# Mutational analysis of a nanobody designed against a Rhodobacterales gene transfer agent protein

Target sequence: MSASEEVQNLIQTTLRADAEVGSIVGDRIYDQAPPGTSRIYPDITFGPSDYAPENLQCLTSREETFQLDCWTRDHGRLASCRVLVDAVKDALHNADLSLSTNALVLIQVEQVRVFRDPDGLTGHGVIQVTASVEEAA

Starting nanobody sequence: QVQLVESGGGLVQAEGSLRLSCLVSGDIIENSGMGWYRQAPGKQREFVARIGSMGSIYYADSVRGRFTISKDNSKKTLYLQMGSLQPEDTAVYYCRLSDKKVYWGQGTQVTVSS

Here is the predicted structure of the unmutated complex.
């Protein structure tokens, strides 16, 4: 399993196990959300991800960056989206977590944005998560 | 190394008020998400109110409009101002903090007599 796959799985597992995130979205944390007629709000989806190699002495390390998208519908109000985003940040930022194959050095929420989609009804929270990982050889 | 100590509970008559405090001690890395939960006899622990690390505030429907959560970062203290108390608010109230992991206090008893 690649470092990117391990980190994504860890994020998903962590959020599903968190009592406050789970009370808002249940298990609705998707790599790809169901189509509109089957979609239930609020939910969380994974967006684009990147990595940047870092060579620190004798260890191979890299920085994995993931986008999480939090989606809410509260008659156009953003407060419910801010609550969800805050709960996701609190579950992940500097969390003491472990990977199985690679070593997780640090996981941080680097940036959060909350805005209203053009439909005027959907709140959208964008969360940039960075994980510093040391790969075995 | 993080400790939470609740205080301010007690016996109060219906329609009365109480203010709970939760003192945080130990090493925390930044402004952490904090909240209040309660457990009535024979029931599961339930959410009451929280302030997230980015300042969002959220209340359970059963307490919205009657309770106010706040914190004072200089005193490292979380508060819950409880108004219009009813007998169904009787419970042990717990402070919760999320900083790397979840911490709970030992709880403070609130008893509302009719």
């Amino acid at each position: 399993m690649s470092a990117s796959e391990e980190v994504q799985n860890l994020i998903q597992t962590t959020l599903r196990a968190d009592a406050e995130v789970g009370s808002i979205v249940g298990d609705r944390i998707y790599d790809q959300a169901p189509p509109g007629t089957s979609r239930i709000y609020p939910d969380i989806t994974f967006g684009p991800s990147d990595y940047a190699p870092e060579n620190l002495q004798c260890l191979t390390s890299r920085e994995e960056t993931f986008q999480l998208d939090c989606w809410t519908r509260d008659h156009g109000r953003l407060a419910s989206c801010r609550v969800l985003v805050d709960a996701v940040k609190d579950a992940l930022h500097n969390a003491d977590l472990s990977l199985s194959t690679n070593a997780l050095v640090l996981i941080q929420v680097e940036q959060v944005r909350v805005f209203r989609d053009p439909d005027g009804l959907t709140g959208h929270g964008v969360i940039q998560v960075t994980a510093s990982v040391e790969e075995a050889a | 190394q993080v400790q939470l100590v609740e205080s301010g509970g007690g016996l109060v008559q219906a329609e009365g008020s109480l203010r709970l405090s939760c003192l945080v001690s130990g090493d925390i890395i930044e402004n952490s998400g904090m909240g209040w939960y309660r457990q009535a006899p024979g029931k599961q622990r339930e959410f009451v109110a929280r302030i997230g690390s980015m300042g969002s505030i959220y209340y359970a429907d059963s307490v919205r409009g009657r309770f106010t959560i706040s914190k004072d970062n200089s005193k490292k203290t979380l508060y819950l101002q409880m108004g219009s108390l009813q007998p169904e608010d009787t419970a042990v109230y717990y402070c919760r903090l999320s900083d790397k992991k979840v911490y709970w206090g030992q709880g403070t008893q609130v008893t509302v007599s009719s």

The site on the gene transfer agent protein is formed mainly by two helical segments, one bearing E20, S23 and I24, the other R82, V83, D86, A87, K89 and D90. Loop residues D18 and H93 to D96, and strand residue V112, lie alongside. The surface is largely acidic, with some small hydrophobic patches. Both chains are numbered sequentially, without an antibody numbering scheme.

In the starting design, the nanobody's CDR2 lies against target V83, D86, K89 and D90, while its Y37, R50 and R96 converge on target E20. All structures, and the effect of every mutation, are computed rather than measured. Each design is compared with the parent, meaning the best design up to that point.

## S56T

S56T leaves predicted binding unchanged. In CDR2, the serine packs against target V83 and D86 and hydrogen-bonds to D86 through both backbone and side chain. Threonine keeps the hydroxyl and these bonds, and adds a contact with target R82 to no evident benefit. The parent is retained.

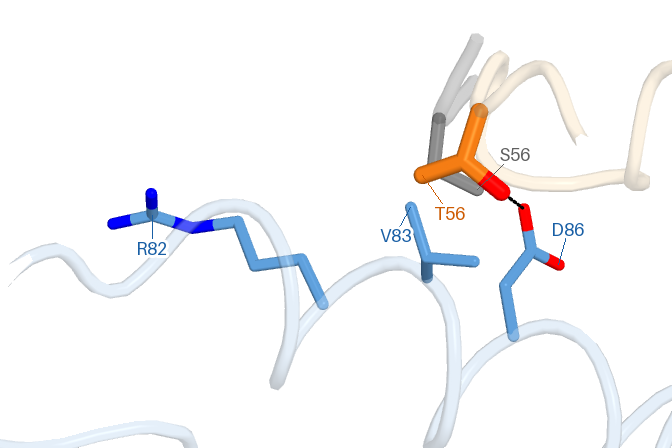
S56T beside target R82, V83 and D86, with the old side chain in gray, the new one in orange and target residues in blue. Here and below, any dashes link polar atoms that lie close in one sampled model; the text follows the consensus of the predictions, so the two can differ.

## R50I/G55Y/K100R

Predicted affinity is lower for R50I/G55Y/K100R, and the design cannot be placed reliably on the target. In the parent, R50 of CDR2 forms salt bridges with target E20 and D90, while G55 and the CDR3 residue K100 hydrogen-bond through their backbones to target D86 and D96, respectively. Isoleucine cannot pair with a carboxylate, which makes R50I a plausible cause, although the three mutations are not separated.

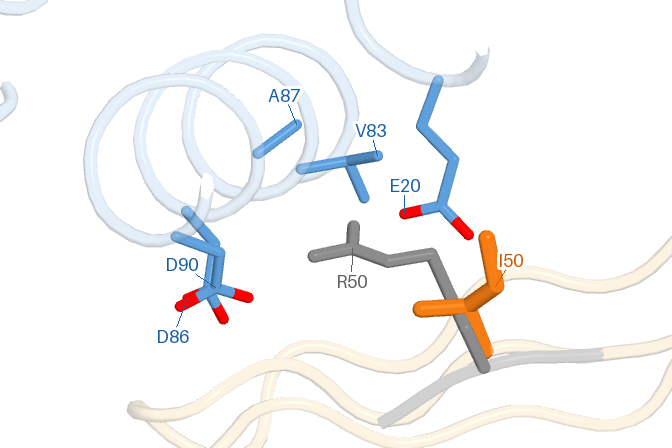
R50I, superimposed on the parent's pose, with target E20, V83, D86, A87 and D90.

## G33I/G52T

G33I/G52T is predicted to be deleterious and yields no dependable model of the complex. Both glycines only graze the target, G33 of CDR1 at D90 and G52 of CDR2 at D86 and D90. Branched side chains may crowd this close approach or strain the loops, but either mutation could be responsible.

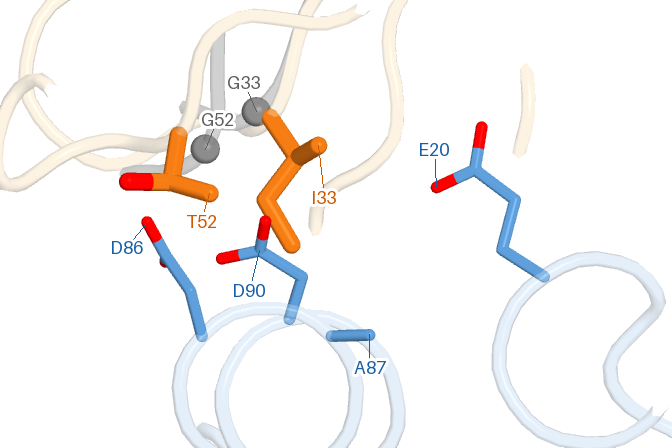
G33I/G52T, superimposed on the parent's pose, with target E20, D86, A87 and D90.

## M54L

M54L reduces predicted binding, and its position on the target becomes uncertain. The CDR2 methionine rests against target V85, D86, K89 and V112, with a backbone hydrogen bond to D86. Leucine is shorter and branched but similarly hydrophobic, and the contacts do not explain why so conservative a change is unfavorable in this parent.

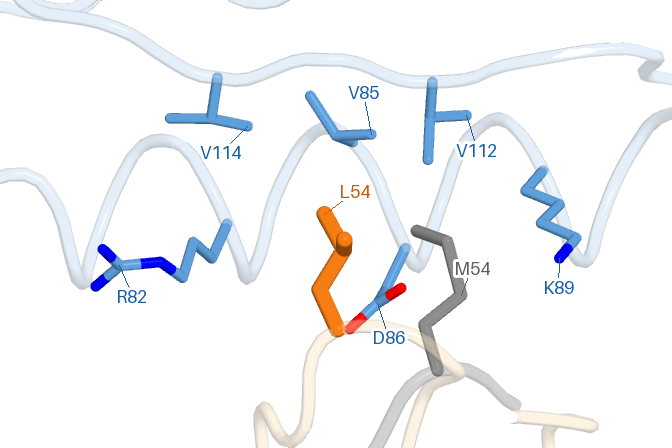
M54L with target R82, V85, D86, K89, V112 and V114.

## R50L/M54W/I57V

By the model, R50L/M54W/I57V is less likely to bind, and no credible binding arrangement emerges. Leucine removes the charge that R50 presents to target E20 and D90, and tryptophan puts a bulky ring where M54 meets target K89 and V112. Either could matter. I57, also in CDR2, merely brushes target V83.

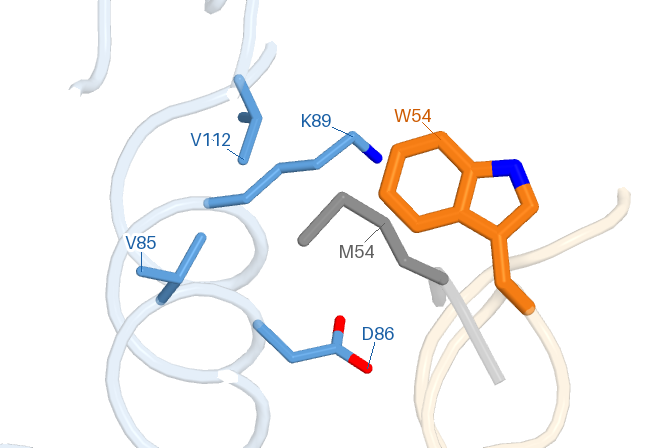
M54W, superimposed on the parent's pose, with target V85, D86, K89 and V112.

## R50F/I57M

Predicted binding is reduced by R50F/I57M, again without a reliable complex. Phenylalanine retains bulk at position 50 but offers nothing polar to target E20 and D90. Since I57 makes so little contact, the recurring loss of arginine is the likelier explanation, though it is always accompanied by other mutations. The starting design remains the parent.

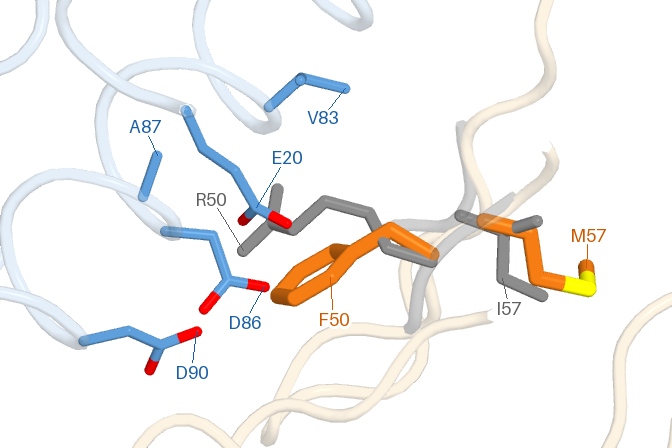
R50F/I57M, superimposed on the parent's pose, with target E20, V83, D86, A87 and D90.

## S98R/K100G

Predicted affinity is much higher with S98R/K100G. In CDR3, S98 only skims target D90, whereas R98 forms salt bridges with target D18 and E20, packs against D90 and hydrogen-bonds to its backbone. G100 gives up the lysine's backbone bond to target D96 and sits loosely by that loop. Elsewhere, nanobody R50 gains a hydrogen bond to the backbone of target V83, and M54 loses contact with target V85.

A long, positively charged side chain suits this cluster of carboxylates and probably drives the gain, although K100G may contribute. Both mutations are carried forward.

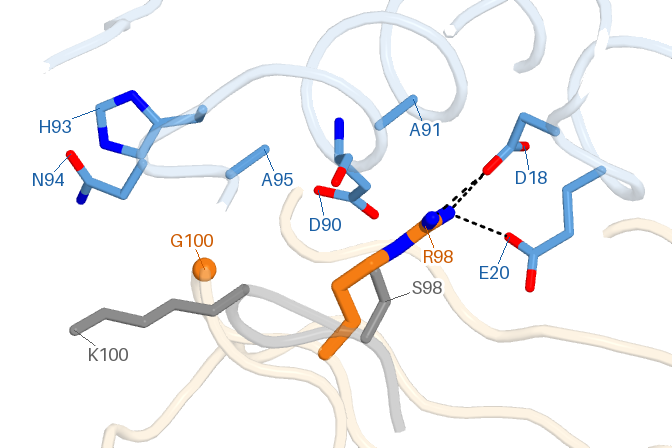
S98R/K100G with target D18, E20, D90, A91, H93, N94 and A95.

## G52T/G55P/I57P

G52T/G55P/I57P is predicted to be strongly deleterious, leaving no well-defined complex. All three positions lie in CDR2, where G55 bonds to target D86 through its backbone. Proline lacks an amide hydrogen and restricts the chain, so two prolines could well distort the loop. The threonine may also crowd target D86 and D90.

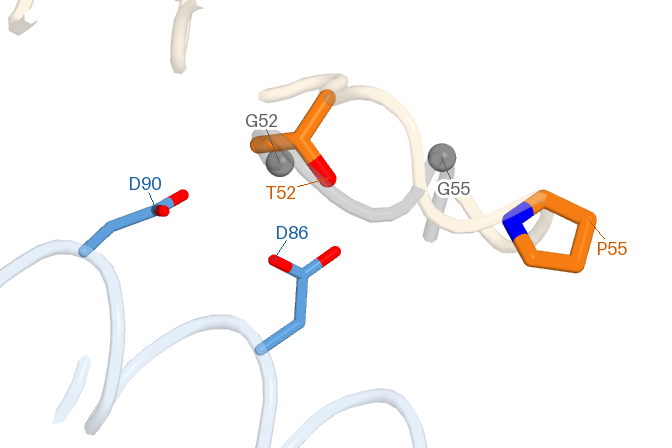
G55P and G52T, superimposed on the parent's pose, with target D86 and D90.

## Y58L

Y58L improves predicted binding. In the current parent, this CDR2 tyrosine hydrogen-bonds to the backbone of target S23 and packs against target I24 and V83. Leucine forfeits the bond but keeps both hydrophobic contacts and adds packing against target E20, while nanobody R50 gains a salt bridge with target D86. A compact aliphatic group appears to fit this patch between the helices better than the ring. The design becomes the parent.

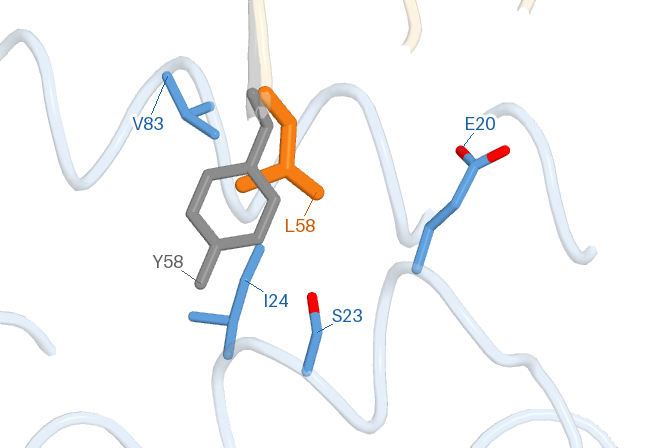
Y58L with target E20, S23, I24 and V83.

## M34V/M54L/S56T

M34V/M54L/S56T is predicted to be beneficial. Position 34, in CDR1, has no persistent target contact as either residue. L54 keeps its backbone bond to target D86 and its packing on D86 and K89 but no longer reaches target V112, and T56 adds contact with target R82. Nanobody R50 loses its salt bridge to D86, and S53 loses its side-chain bond to the same residue.

These contacts do not account for the gain. Alone in the starting design, M54L is predicted to be deleterious and S56T neutral, so the outcome may reflect M34V, the combination or the altered parent. All three are carried forward.

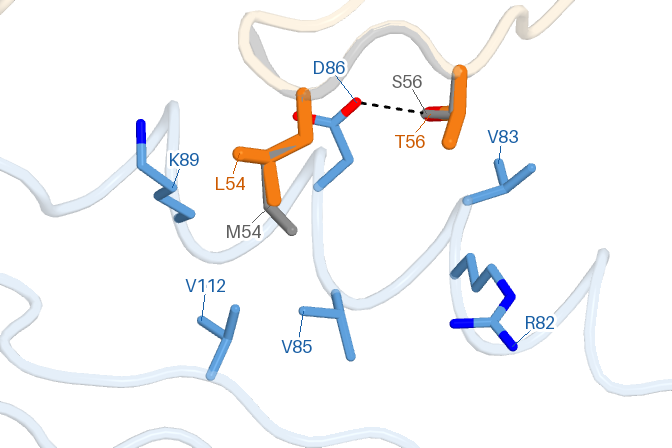
S56T and M54L with target R82, V83, V85, D86, K89 and V112.

## L54G/L58S

Predicted affinity is far lower for L54G/L58S. G54 retains the backbone bond to target D86 but has no side chain to lay against D86 and K89. S58 keeps only a faint contact with target V83 in place of leucine's packing on E20, I24 and V83. Nanobody F47, R50 and S53 also lose interactions, although R98 gains contact with target A91. Removing two hydrophobic supports probably loosens CDR2, with the share of each unknown.

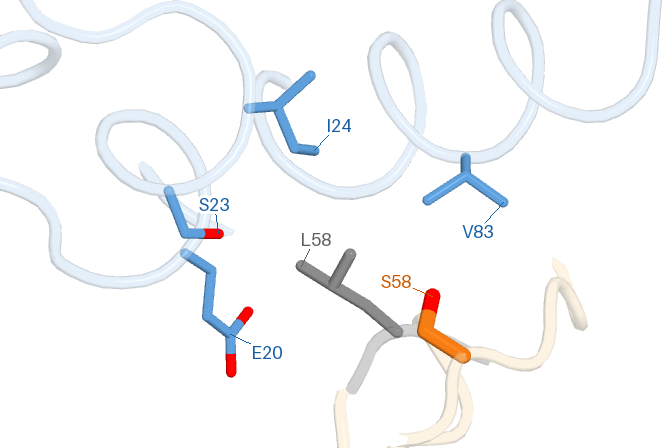
L58S with target E20, S23, I24 and V83.

## T56H

T56H is predicted to be neutral. Histidine preserves the packing against target R82, V83 and D86 and the backbone bond to D86, but loses the side-chain bond. Meanwhile, nanobody R50 gains a salt bridge with D86 and contact with target A87. The hydroxyl at position 56 thus seems dispensable. The parent keeps its threonine.

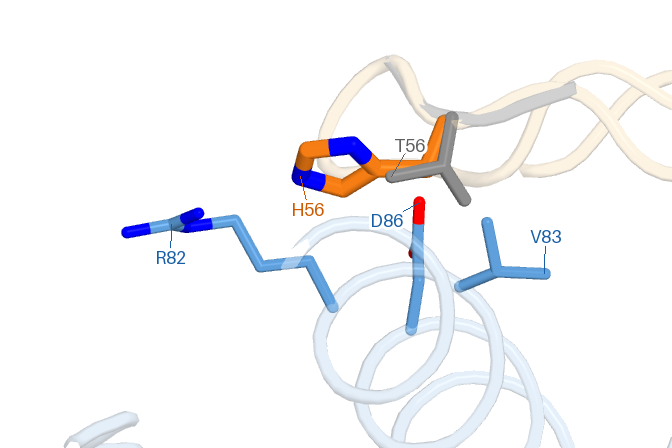
T56H with target R82, V83 and D86.

## R98L

With R98L, the design is less likely to bind, by the model. Leucine still packs against target D90 but loses the salt bridges to target D18 and E20 and the bond to the D90 backbone. New contacts from nanobody R50 to target D86 and A87 do not compensate. This single mutation suggests that arginine's charge and hydrogen bonding matter here beyond packing alone.

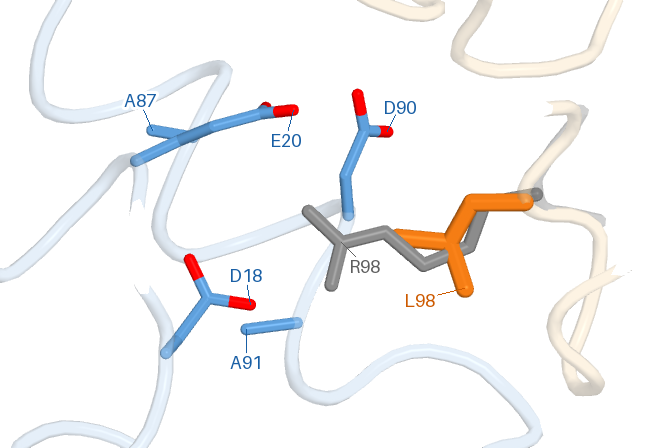
R98L with target D18, E20, A87, D90 and A91.

## R50K/I57T/L58T

Predicted binding is greatly reduced by R50K/I57T/L58T. K50 keeps the salt bridge to target E20 and adds one to target D90, but loses the bond to the backbone of target V83. T57 has no lasting contact, and T58 scarcely reaches the patch that leucine covers. Nanobody Y37, F47 and R96 all lose their interactions with E20, while L54 regains target V112. Retaining the charge at position 50 is not enough in this combination, perhaps because the packing at 58 and the network around E20 weaken together.

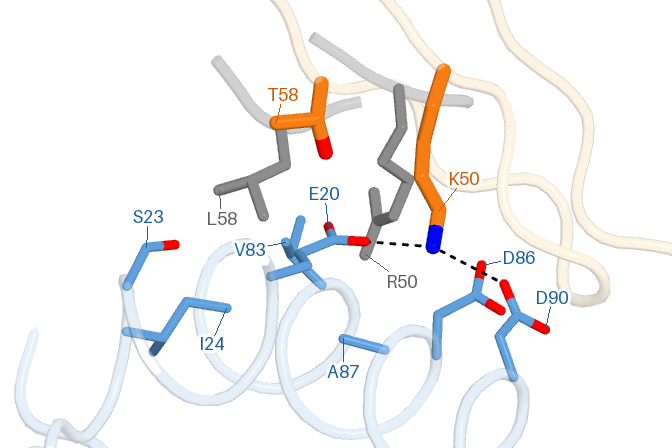
R50K and L58T with target E20, S23, I24, V83, D86, A87 and D90.

## S53G/R98G

S53G/R98G lowers predicted affinity sharply. In CDR2, G53 keeps the backbone bonds to target D86 and D90 but lacks the hydroxyl that bonds to K89 and D90. G98 makes none of the arginine's contacts, and nanobody R96 loses its salt bridge to target E20. Gains at nanobody R50 and G100 do not offset this. The drop exceeds that of R98L, which could reflect the missing serine, the complete loss of the side chain at 98, or both.

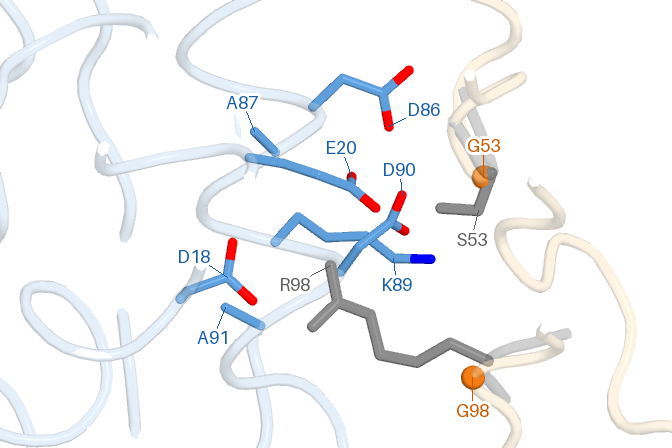
S53G/R98G with target D18, E20, D86, A87, K89, D90 and A91.

## G33S

Predicted binding is unchanged by G33S. Serine turns the glycine's marginal contact with target D90 into packing, without adding a hydrogen bond. There appears to be room for a small side chain here but no advantage in one, and the parent stands.

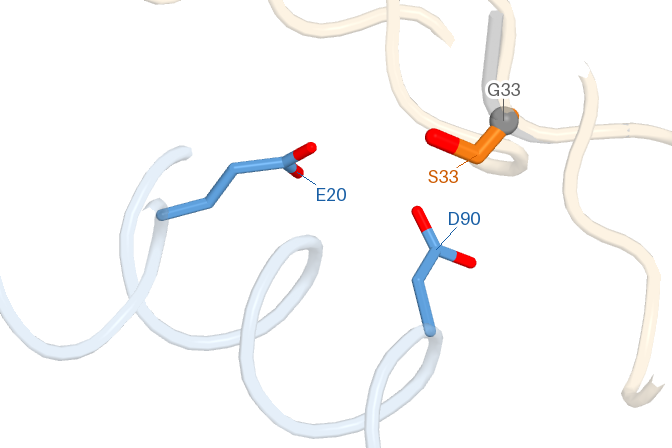
G33S with target E20 and D90.

## N31S

N31S is predicted to be neutral and is not adopted. Neither asparagine nor serine at this CDR1 position contacts the target consistently, so exchanging the two polar residues has little to act on.

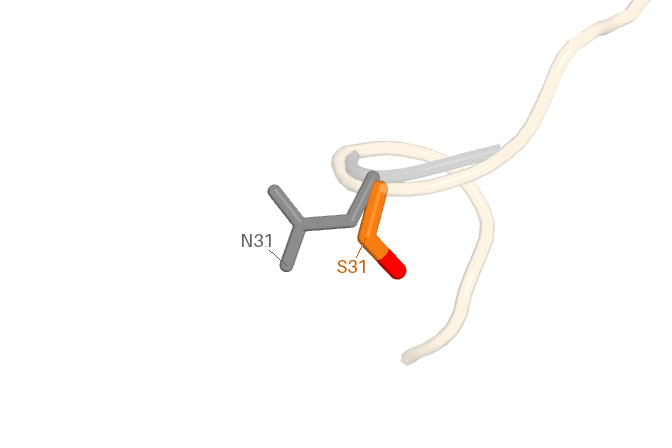
N31S, with no target residue close enough to be drawn.

## G55R

Predicted affinity stays about the same with G55R. Arginine preserves the backbone hydrogen bond to target D86 and adds no side-chain contact. Glycine is therefore apparently not essential, and extra positive charge seems to bring nothing without an acidic partner engaged. The parent is retained.

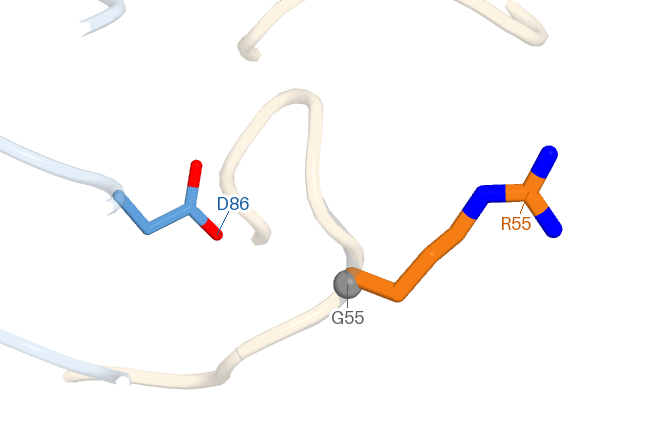
G55R with target D86.

## The final design and the requirements of the site

The best design carries M34V/M54L/S56T/Y58L/S98R/K100G. Its predicted affinity is much higher than that of the starting nanobody, and its interface is modelled with confidence.

Final nanobody sequence: QVQLVESGGGLVQAEGSLRLSCLVSGDIIENSGVGWYRQAPGKQREFVARIGSLGTILYADSVRGRFTISKDNSKKTLYLQMGSLQPEDTAVYYCRLRDGKVYWGQGTQVTVSS

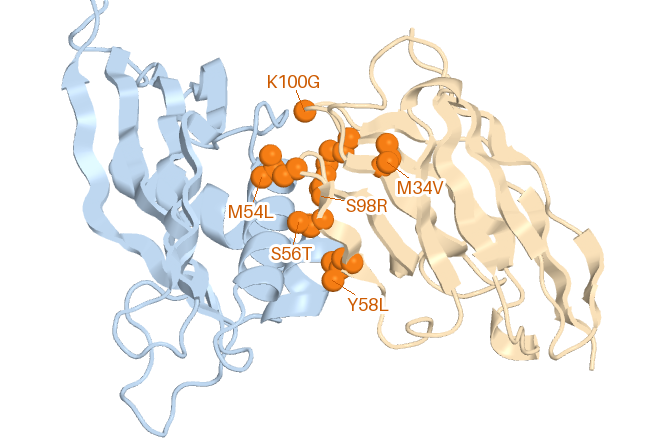
The final complex, with the target in pale blue, the nanobody in pale orange and side chains that differ from the start as orange spheres.

The predictions favor a binder that surrounds target E20 with positive charges and hydrogen-bond donors. Nanobody R50, R96 and R98 all form salt bridges with it, supported by framework residues Y37 and F47. The case for arginine is clearest at 98, where it also reaches target D18 and D90. It is less direct at 50, where every replacement fares worse but none is tested alone.

Along the helix bearing target D86, K89 and D90, the predictions favor an intact CDR2 backbone from 53 to 56, with the S53 hydroxyl in place. Hydrophobic packing flanks these bonds. Leucine at 58 is preferred to tyrosine against target I24 and V83, and position 54 carries methionine or leucine, depending on context, against target D86 and K89. Positions 31, 33, 55 and 56 accept some substitutions without predicted gain.

The changes to avoid are uncharged residues at 98 or 50 and, on the evidence of combined mutations, prolines in CDR2, branched residues at 33 and 52, and small or polar residues in place of the leucines at 54 and 58.